# Mutating a minibinder against shikimate kinase

A glutamate on a helix of bacterial shikimate kinase marks this site: in the starting model, it held a hydrogen bond to a tyrosine of a 76-residue helical minibinder. None of the binders was made or assayed, so all structures and outcomes are predictions.

Target sequence: MRCKKVFLVGFMCSGKTTVGKSLAKTMGWNFVDVDQEVERSEGMTIEKIFSLKGEEYFRRREWQTLMEISKGEGIVISTGGGLGASPEAMEWMKERGLVVWLKVSFDTFLKRCGEDPKRPLLKRSTEEILRLFEDRSKVYSTAHLTLEGEKDCEVLVKDIMEACNGY

Starting binder: SMSRREFRRALREAERAAERGDSARFFSIIFRIIASGAFHRRHGISPRAARARAEYALETLDGDPERILRFFRTLE

In silico complex, binder last:
Amino acid sequence: MRCKKVFLVGFMCSGKTTVGKSLAKTMGWNFVDVDQEVERSEGMTIEKIFSLKGEEYFRRREWQTLMEISKGEGIVISTGGGLGASPEAMEWMKERGLVVWLKVSFDTFLKRCGEDPKRPLLKRSTEEILRLFEDRSKVYSTAHLTLEGEKDCEVLVKDIMEACNGY
Amino acid sequence: SMSRREFRRALREAERAAERGDSARFFSIIFRIIASGAFHRRHGISPRAARARAEYALETLDGDPERILRFFRTLE
């Protein structure tokens, strides 16, 4: 494979972990989720880290962990929705591997982790989560590759491998 | 803004929704809490900054209801 690392970015509930694990298995690569690795290295859950050490501490650990993981090769890296939407982190990742956006529509997001599109959230809540979705998408759209996350996992894996080979 | 009592009641409602597998109801409640800015006073920051932090946490927890509830419980 011409690329040595694949980074997955996308909004919450976009399937990054599922696709990432399947991709790594198919390629014979390692899979690491940045936030799970923070939990492992800290010996505590994200919830406890936020409570005991604060959000700023967690963001620093998240960034440090991304940099540490990225020193390796033959690795698929899944990022949290916030980290993957940091312009700085996006540019860092793009300099070091293939960055793939698993894009799902707002309606798909609502079906997976939200309200039935035909029974929307309260207007105020819907407008606010849509704004977050749109703000994050602005950064995700700068990824090297955008794939429709509604597709079957096997199709997504094949598409990423083809892009990695032509990287 | 949401009172501390309203915040606790909303979390209990969200917990019941999660127990029933009612994801739509669960997230409607969570986003209402975030929109209310109920946790800004606890952190000593603006409602906008507190909302941004809660949204970041929600995304980090990847929409997992049990973990989200655990996080918001720390704000009671």

That pair was the target's Glu62 and the binder's Tyr56. The binder's helix 3 carried the tyrosine and much of the interface, supported by helices 2 and 4. Each variant mutated the running best, initially the starting binder, and was compared with it.

## Arginine 70 to alanine

This mutation was predicted to be tolerated, with no clear change, and was not kept. On helix 4, Arg70 had rested against the target's Glu47. That contact may have been dispensable, although the variant's placement was uncertain.

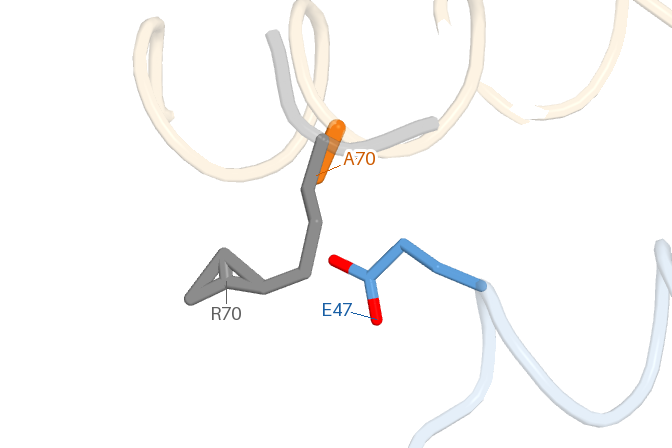
Arginine 70 to alanine beside target Glu47, with the old side chain gray, the new one orange and the target blue. The close-ups each come from a single predicted structure, whose polar contacts are dashed; the text counts only contacts that most of the models share.

## Glycine 44 to arginine, glutamate 59 to phenylalanine, threonine 74 to serine

Computed binding went down, and no reliable pose emerged. Glu59, on helix 3, had formed a salt bridge with the target's Arg136, which phenylalanine cannot supply. Thr74 had touched target Ser51, while loop residue Gly44 had no regular partner. The missing charge is a plausible cause, but was not isolated.

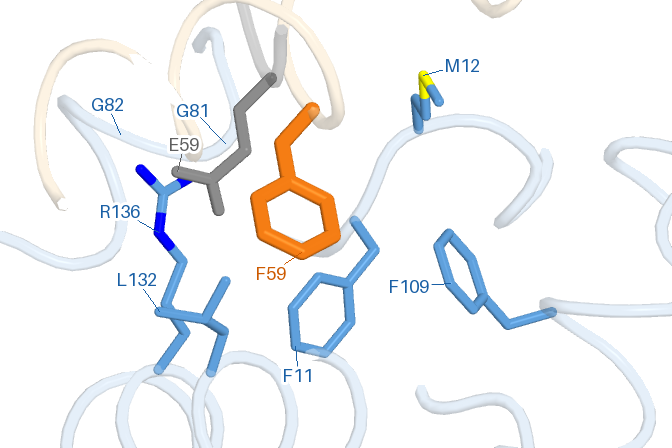
Glutamate 59 to phenylalanine, with target Gly81, Leu132 and Arg136.

## Serine 28 to threonine, aspartate 62 to proline, phenylalanine 71 to valine

This variant was expected to be a weaker binder, and its position was unclear. Ser28 had only grazed the target, but loop residue Asp62 had hydrogen-bonded to the backbone of target Cys13, and Phe71 had leaned on target Phe50. Proline lacks a polar side chain and valine an aromatic ring, so either could have contributed.

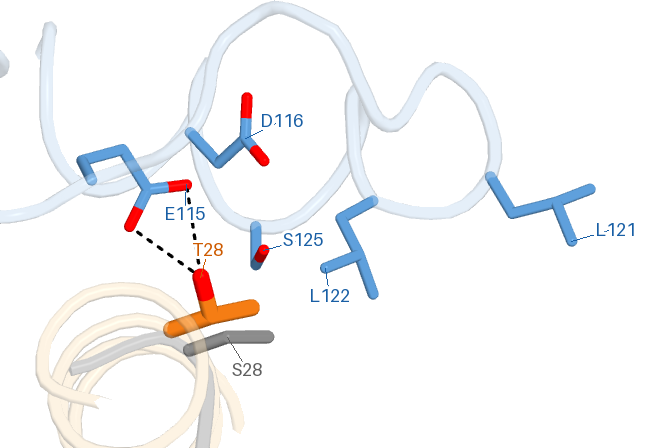
Serine 28 to threonine, with target Glu115, Leu121 and Ser125.

## Arginine 53 to glutamate

Reversing this charge on helix 3 gave a large predicted gain, and the variant became the running best. Arg53 had formed a salt bridge with the target's Glu55; Glu53 stayed against it, bringing two negative charges together. That normally unfavorable pairing does not explain the result. Elsewhere, binder Phe31 gained contact with target Gly114, and binder Glu59 with target Leu132, so the binder may have settled into a better fit.

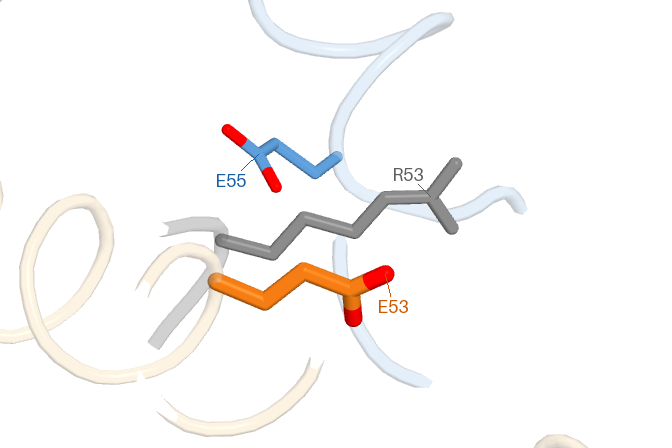
Arginine 53 to glutamate beside target Glu55.

## Phenylalanine 27 to arginine, phenylalanine 31 to tryptophan, glycine 63 to tryptophan

Together, these were predicted to be severely damaging. On helix 2, Phe27 had covered the target's Cys113 and Gly114, and Phe31 its Phe109, Gly114 and Ile129. Binder Gly63 had just brushed target Cys13 and Cys113. Charge and extra bulk may suit this largely nonpolar patch poorly, but no dependable pose was available to check.

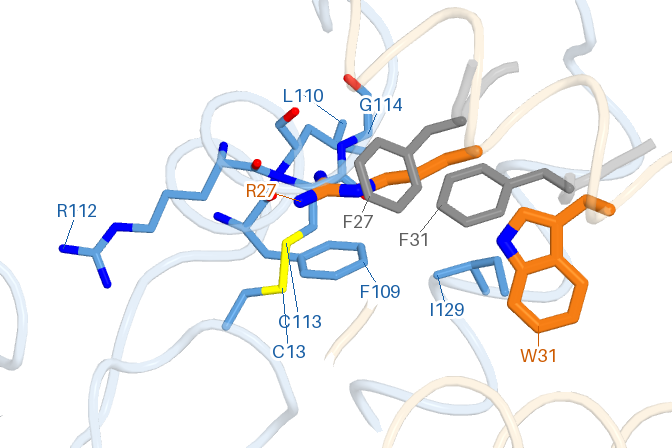
Phenylalanine 31 to tryptophan and phenylalanine 27 to arginine, overlaid on the earlier pose, with target Phe109, Cys113 and Ile129.

## Serine 28 to alanine, tyrosine 56 to asparagine, arginine 70 to methionine

Computed binding fell sharply, leaving the pose in doubt. Tyr56 had nestled against the target's Phe58, Arg59, Glu62 and Gly82, hydrogen-bonding to its Glu62 and Leu83 backbone. Asparagine is probably too short to do the same. Methionine also removed the charge behind Arg70's salt bridge to target Glu47 in the running best, whereas Ser28 had made little contact.

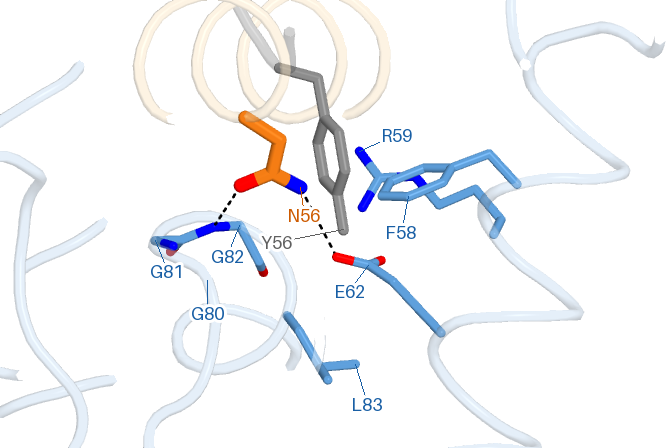
Tyrosine 56 to asparagine, with target Phe58, Glu62 and Leu83.

## Alanine 10 to leucine, histidine 43 to glutamine, arginine 70 to alanine

The result was a predicted loss. Binder positions 10, on helix 1, and 43, in a loop, had no consistent target contact before or after. Ala70 still touched target Glu47 but gave up the salt bridge, and binder Ala35 lost contact with target Ser125. No single mutation could be blamed.

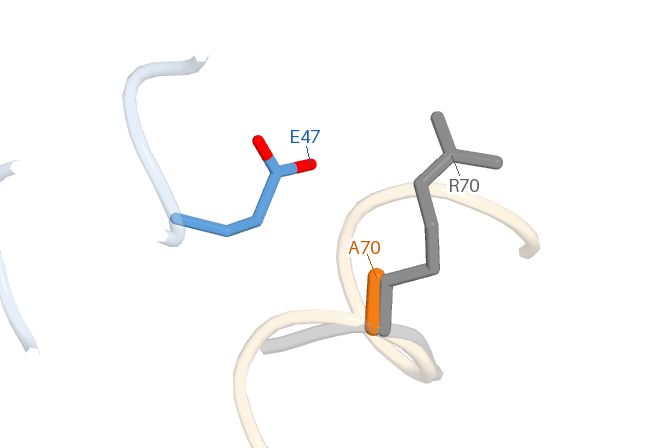
Arginine 70 to alanine next to target Glu47.

## Phenylalanine 27 to tryptophan, glutamate 59 to glutamine, threonine 60 to isoleucine

This combination was expected to be a much weaker binder and could not be placed reliably. Glutamine lacks the charge that had paired with target Arg136. Thr60, on helix 3, had sat against target Asp35, Ile46 and Phe58, where isoleucine would bring a larger, nonpolar group beside an acid. Tryptophan may also have crowded target Cys113.

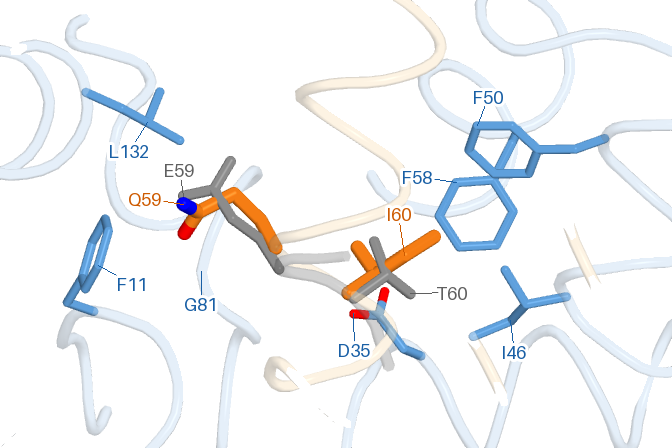
Glutamate 59 to glutamine and threonine 60 to isoleucine, with target Asp35, Phe58 and Leu132.

## Phenylalanine 39 to serine, threonine 60 to serine, arginine 70 to alanine

These mutations were predicted to be advantageous, and all three joined the running best. Ser60 kept threonine's contact with target Phe58, let go of target Ile46 and formed a hydrogen bond to target Asp35. Shedding a methyl group may have freed the hydroxyl to face the acid.

Ala70 again touched target Glu47 without a salt bridge, binder loop position 39 remained without a steady partner, and binder Ala24 gained contact with target Glu115. The hydrogen bond is an attractive explanation, but Ser60 was never tried alone.

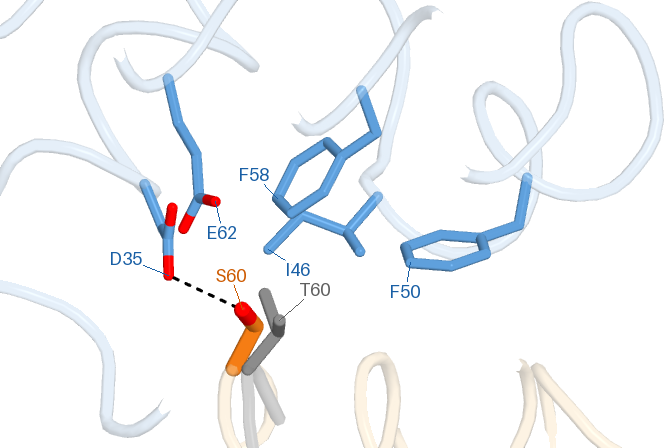
Threonine 60 to serine, with target Asp35, Ile46 and Phe58.

## Proline 47 to arginine

Computed binding went down with this mutation on helix 3. Neither side chain engaged the target consistently, so the contacts offer no explanation.

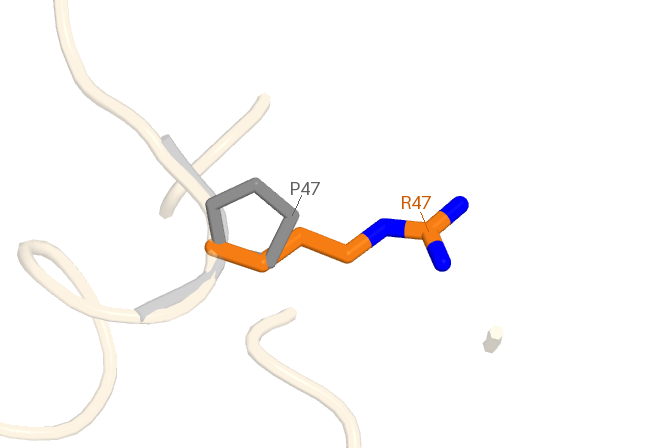
Proline 47 to arginine, with no target residue near enough to draw.

## Glutamate 59 to glutamine, serine 60 to histidine, arginine 67 to lysine

A large predicted loss followed, with no trustworthy pose. All three binder residues had made polar links: Glu59 to target Arg136, Ser60 to target Asp35, and Arg67 to target Glu39 and Glu47. Glutamine is neutral, histidine is bulky, and lysine may bridge two acids less readily than arginine's broad tip.

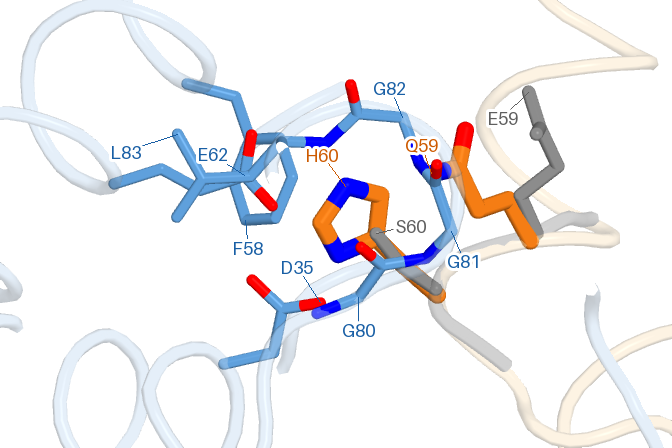
Glutamate 59 to glutamine and serine 60 to histidine, overlaid on the earlier pose, with target Asp35, Phe58 and Gly81.

## Leucine 58 to phenylalanine

This mutation alone was predicted to be highly damaging. Both side chains lay against the target's Met12 from helix 3, but the variant also brought binder Arg51 near the like-charged target Arg131. The larger, rigid ring may have shifted the helix, so keeping a hydrophobic contact need not mean keeping the fit.

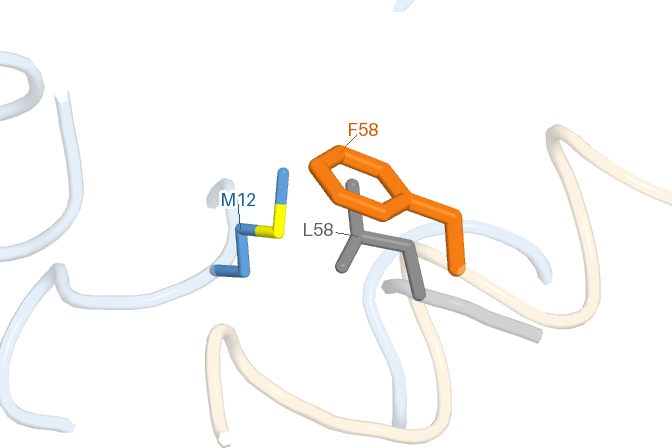
Leucine 58 to phenylalanine beside target Met12.

## Serine 28 to asparagine, glutamate 55 to valine, glycine 63 to glutamate

Computed binding dropped steeply. Where their predecessors had made glancing contact, Asn28 hydrogen-bonded to the target backbone at Gly114 and Arg119, and Glu63 did so at Cys13 and Ser14. Binder Glu13 also gained a salt bridge to target Arg119.

However, Val55 scarcely reached target Leu132, on which glutamate had rested, and binder Arg25 approached the like-charged target Arg119. Binder Ala24, Phe27 and Ala35 lost packing against target Glu115, Gly114 and Ser125, respectively. The new polar bonds apparently could not compensate.

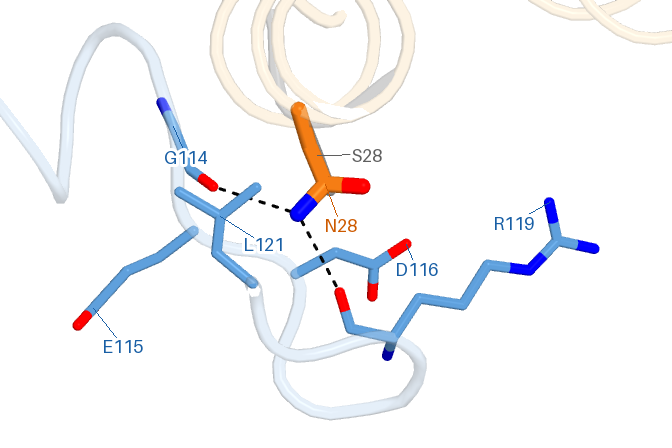
Serine 28 to asparagine, with the old binder overlaid on the new pose, near target Gly114, Asp116 and Arg119.

## Phenylalanine 27 to leucine, glutamate 55 to leucine, serine 60 to aspartate

A far weaker binder was expected here, with an uncertain pose. Aspartate replaced the hydroxyl bonded to target Asp35 with a charge likely to repel it. The leucines may also have altered packing at target Cys113, Gly114 and Leu132.

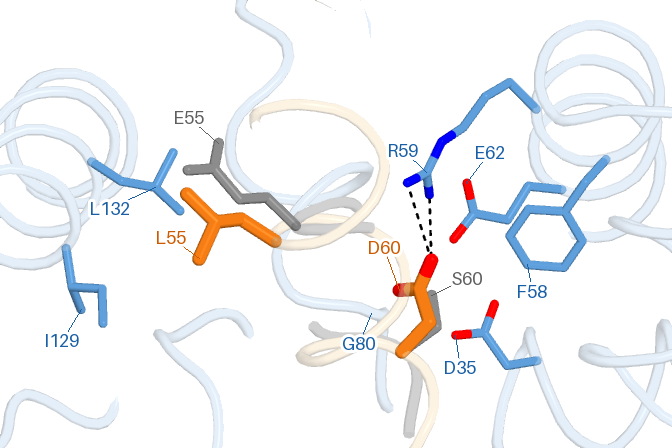
Serine 60 to aspartate and glutamate 55 to leucine, with target Asp35, Phe58 and Leu132.

## Serine 23 to asparagine, glutamate 59 to tyrosine, phenylalanine 71 to threonine

The predicted loss was large, and the binder's placement unresolved. Ser23 had only skimmed target Arg112 and Gly114. Likelier causes were losing the salt bridge to target Arg136 and removing the ring that had met target Glu47 and Phe50.

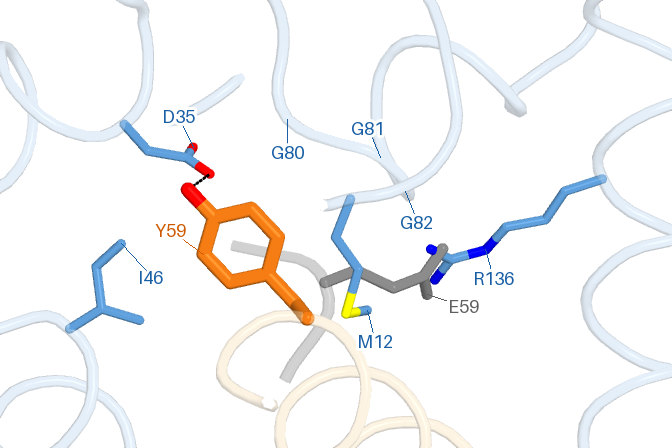
Glutamate 59 to tyrosine, with target Met12, Gly81 and Arg136.

## Serine 28 to valine, arginine 32 to isoleucine, tyrosine 56 to arginine

This set was predicted to be very damaging and yielded no convincing pose. Binder Ser28 and Arg32 had made only marginal contacts, which points toward Tyr56. Arginine could in principle pair with target Glu62, but it lacks the aromatic ring and might repel target Arg59.

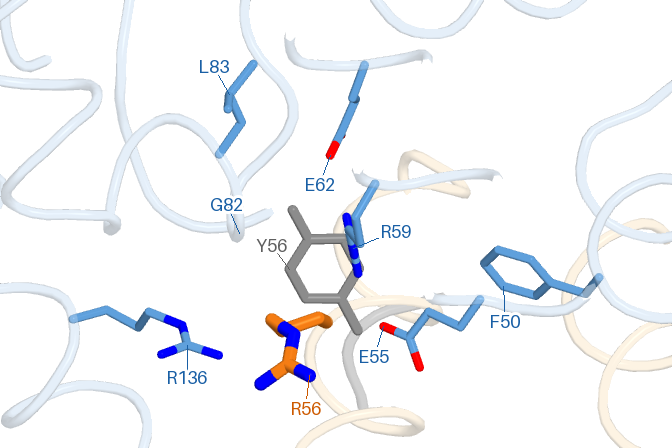
Tyrosine 56 to arginine, with target Arg59, Glu62 and Leu83.

## Phenylalanine 27 to arginine, glutamate 59 to phenylalanine, threonine 74 to serine

Computed binding went far down, and the pose was again unreliable. The variant gave up the ring against target Cys113 and Gly114 and the charge paired with target Arg136, and trimmed the side chain at target Ser51. These effects could not be separated.

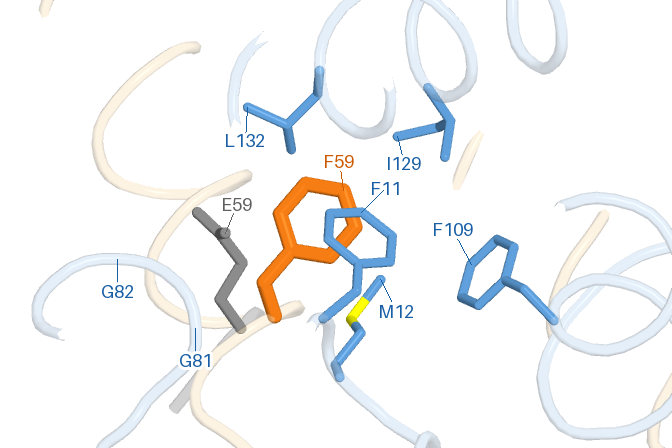
Glutamate 59 to phenylalanine, overlaid on the earlier pose, with target Phe11, Gly81 and Leu132.

## The final design and what the target wants

The overall best carried arginine 53 to glutamate, phenylalanine 39 to serine, threonine 60 to serine and arginine 70 to alanine. It was expected to be a much stronger binder than the start, and its interface was modelled with confidence.

Final binder: SMSRREFRRALREAERAAERGDSARFFSIIFRIIASGASHRRHGISPRAARAEAEYALESLDGDPERILAFFRTLE

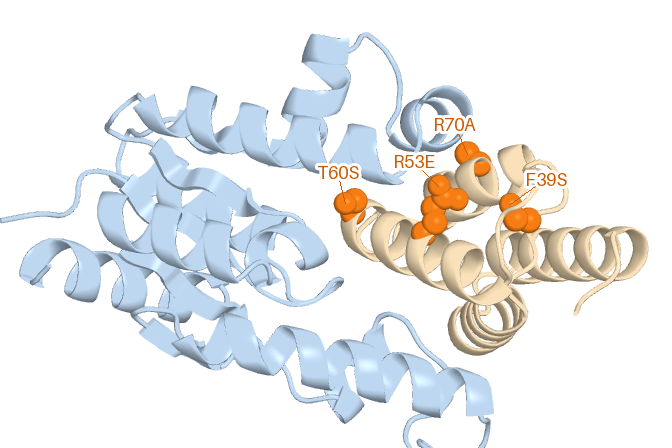
The final complex, with the target pale blue, the binder pale orange and side chains that differ from the start as orange spheres.

On the binder's helix 3, the predictions favor tyrosine at 56 for target Glu62 and Leu83, glutamate at 59 for target Arg136, and a small hydroxyl side chain at 60 for target Asp35. These preferences are inferred from combined mutations. Single mutations support leucine over phenylalanine at 58, proline over arginine at 47, and glutamate over arginine at 53, despite the nearby target Glu55.

Around that helix, again judging from combinations, the predictions favor binder phenylalanines at 27 and 31 against the target's Cys113 and Ile129 patch, another at 71 against target Phe50, aspartate at 62 for the target's Cys13 backbone, and arginine at 67 between target Glu39 and Glu47. They argue against bulk or negative charge at binder position 60, losing the charge at 59, and trading helix 2's packing for extra hydrogen bonds.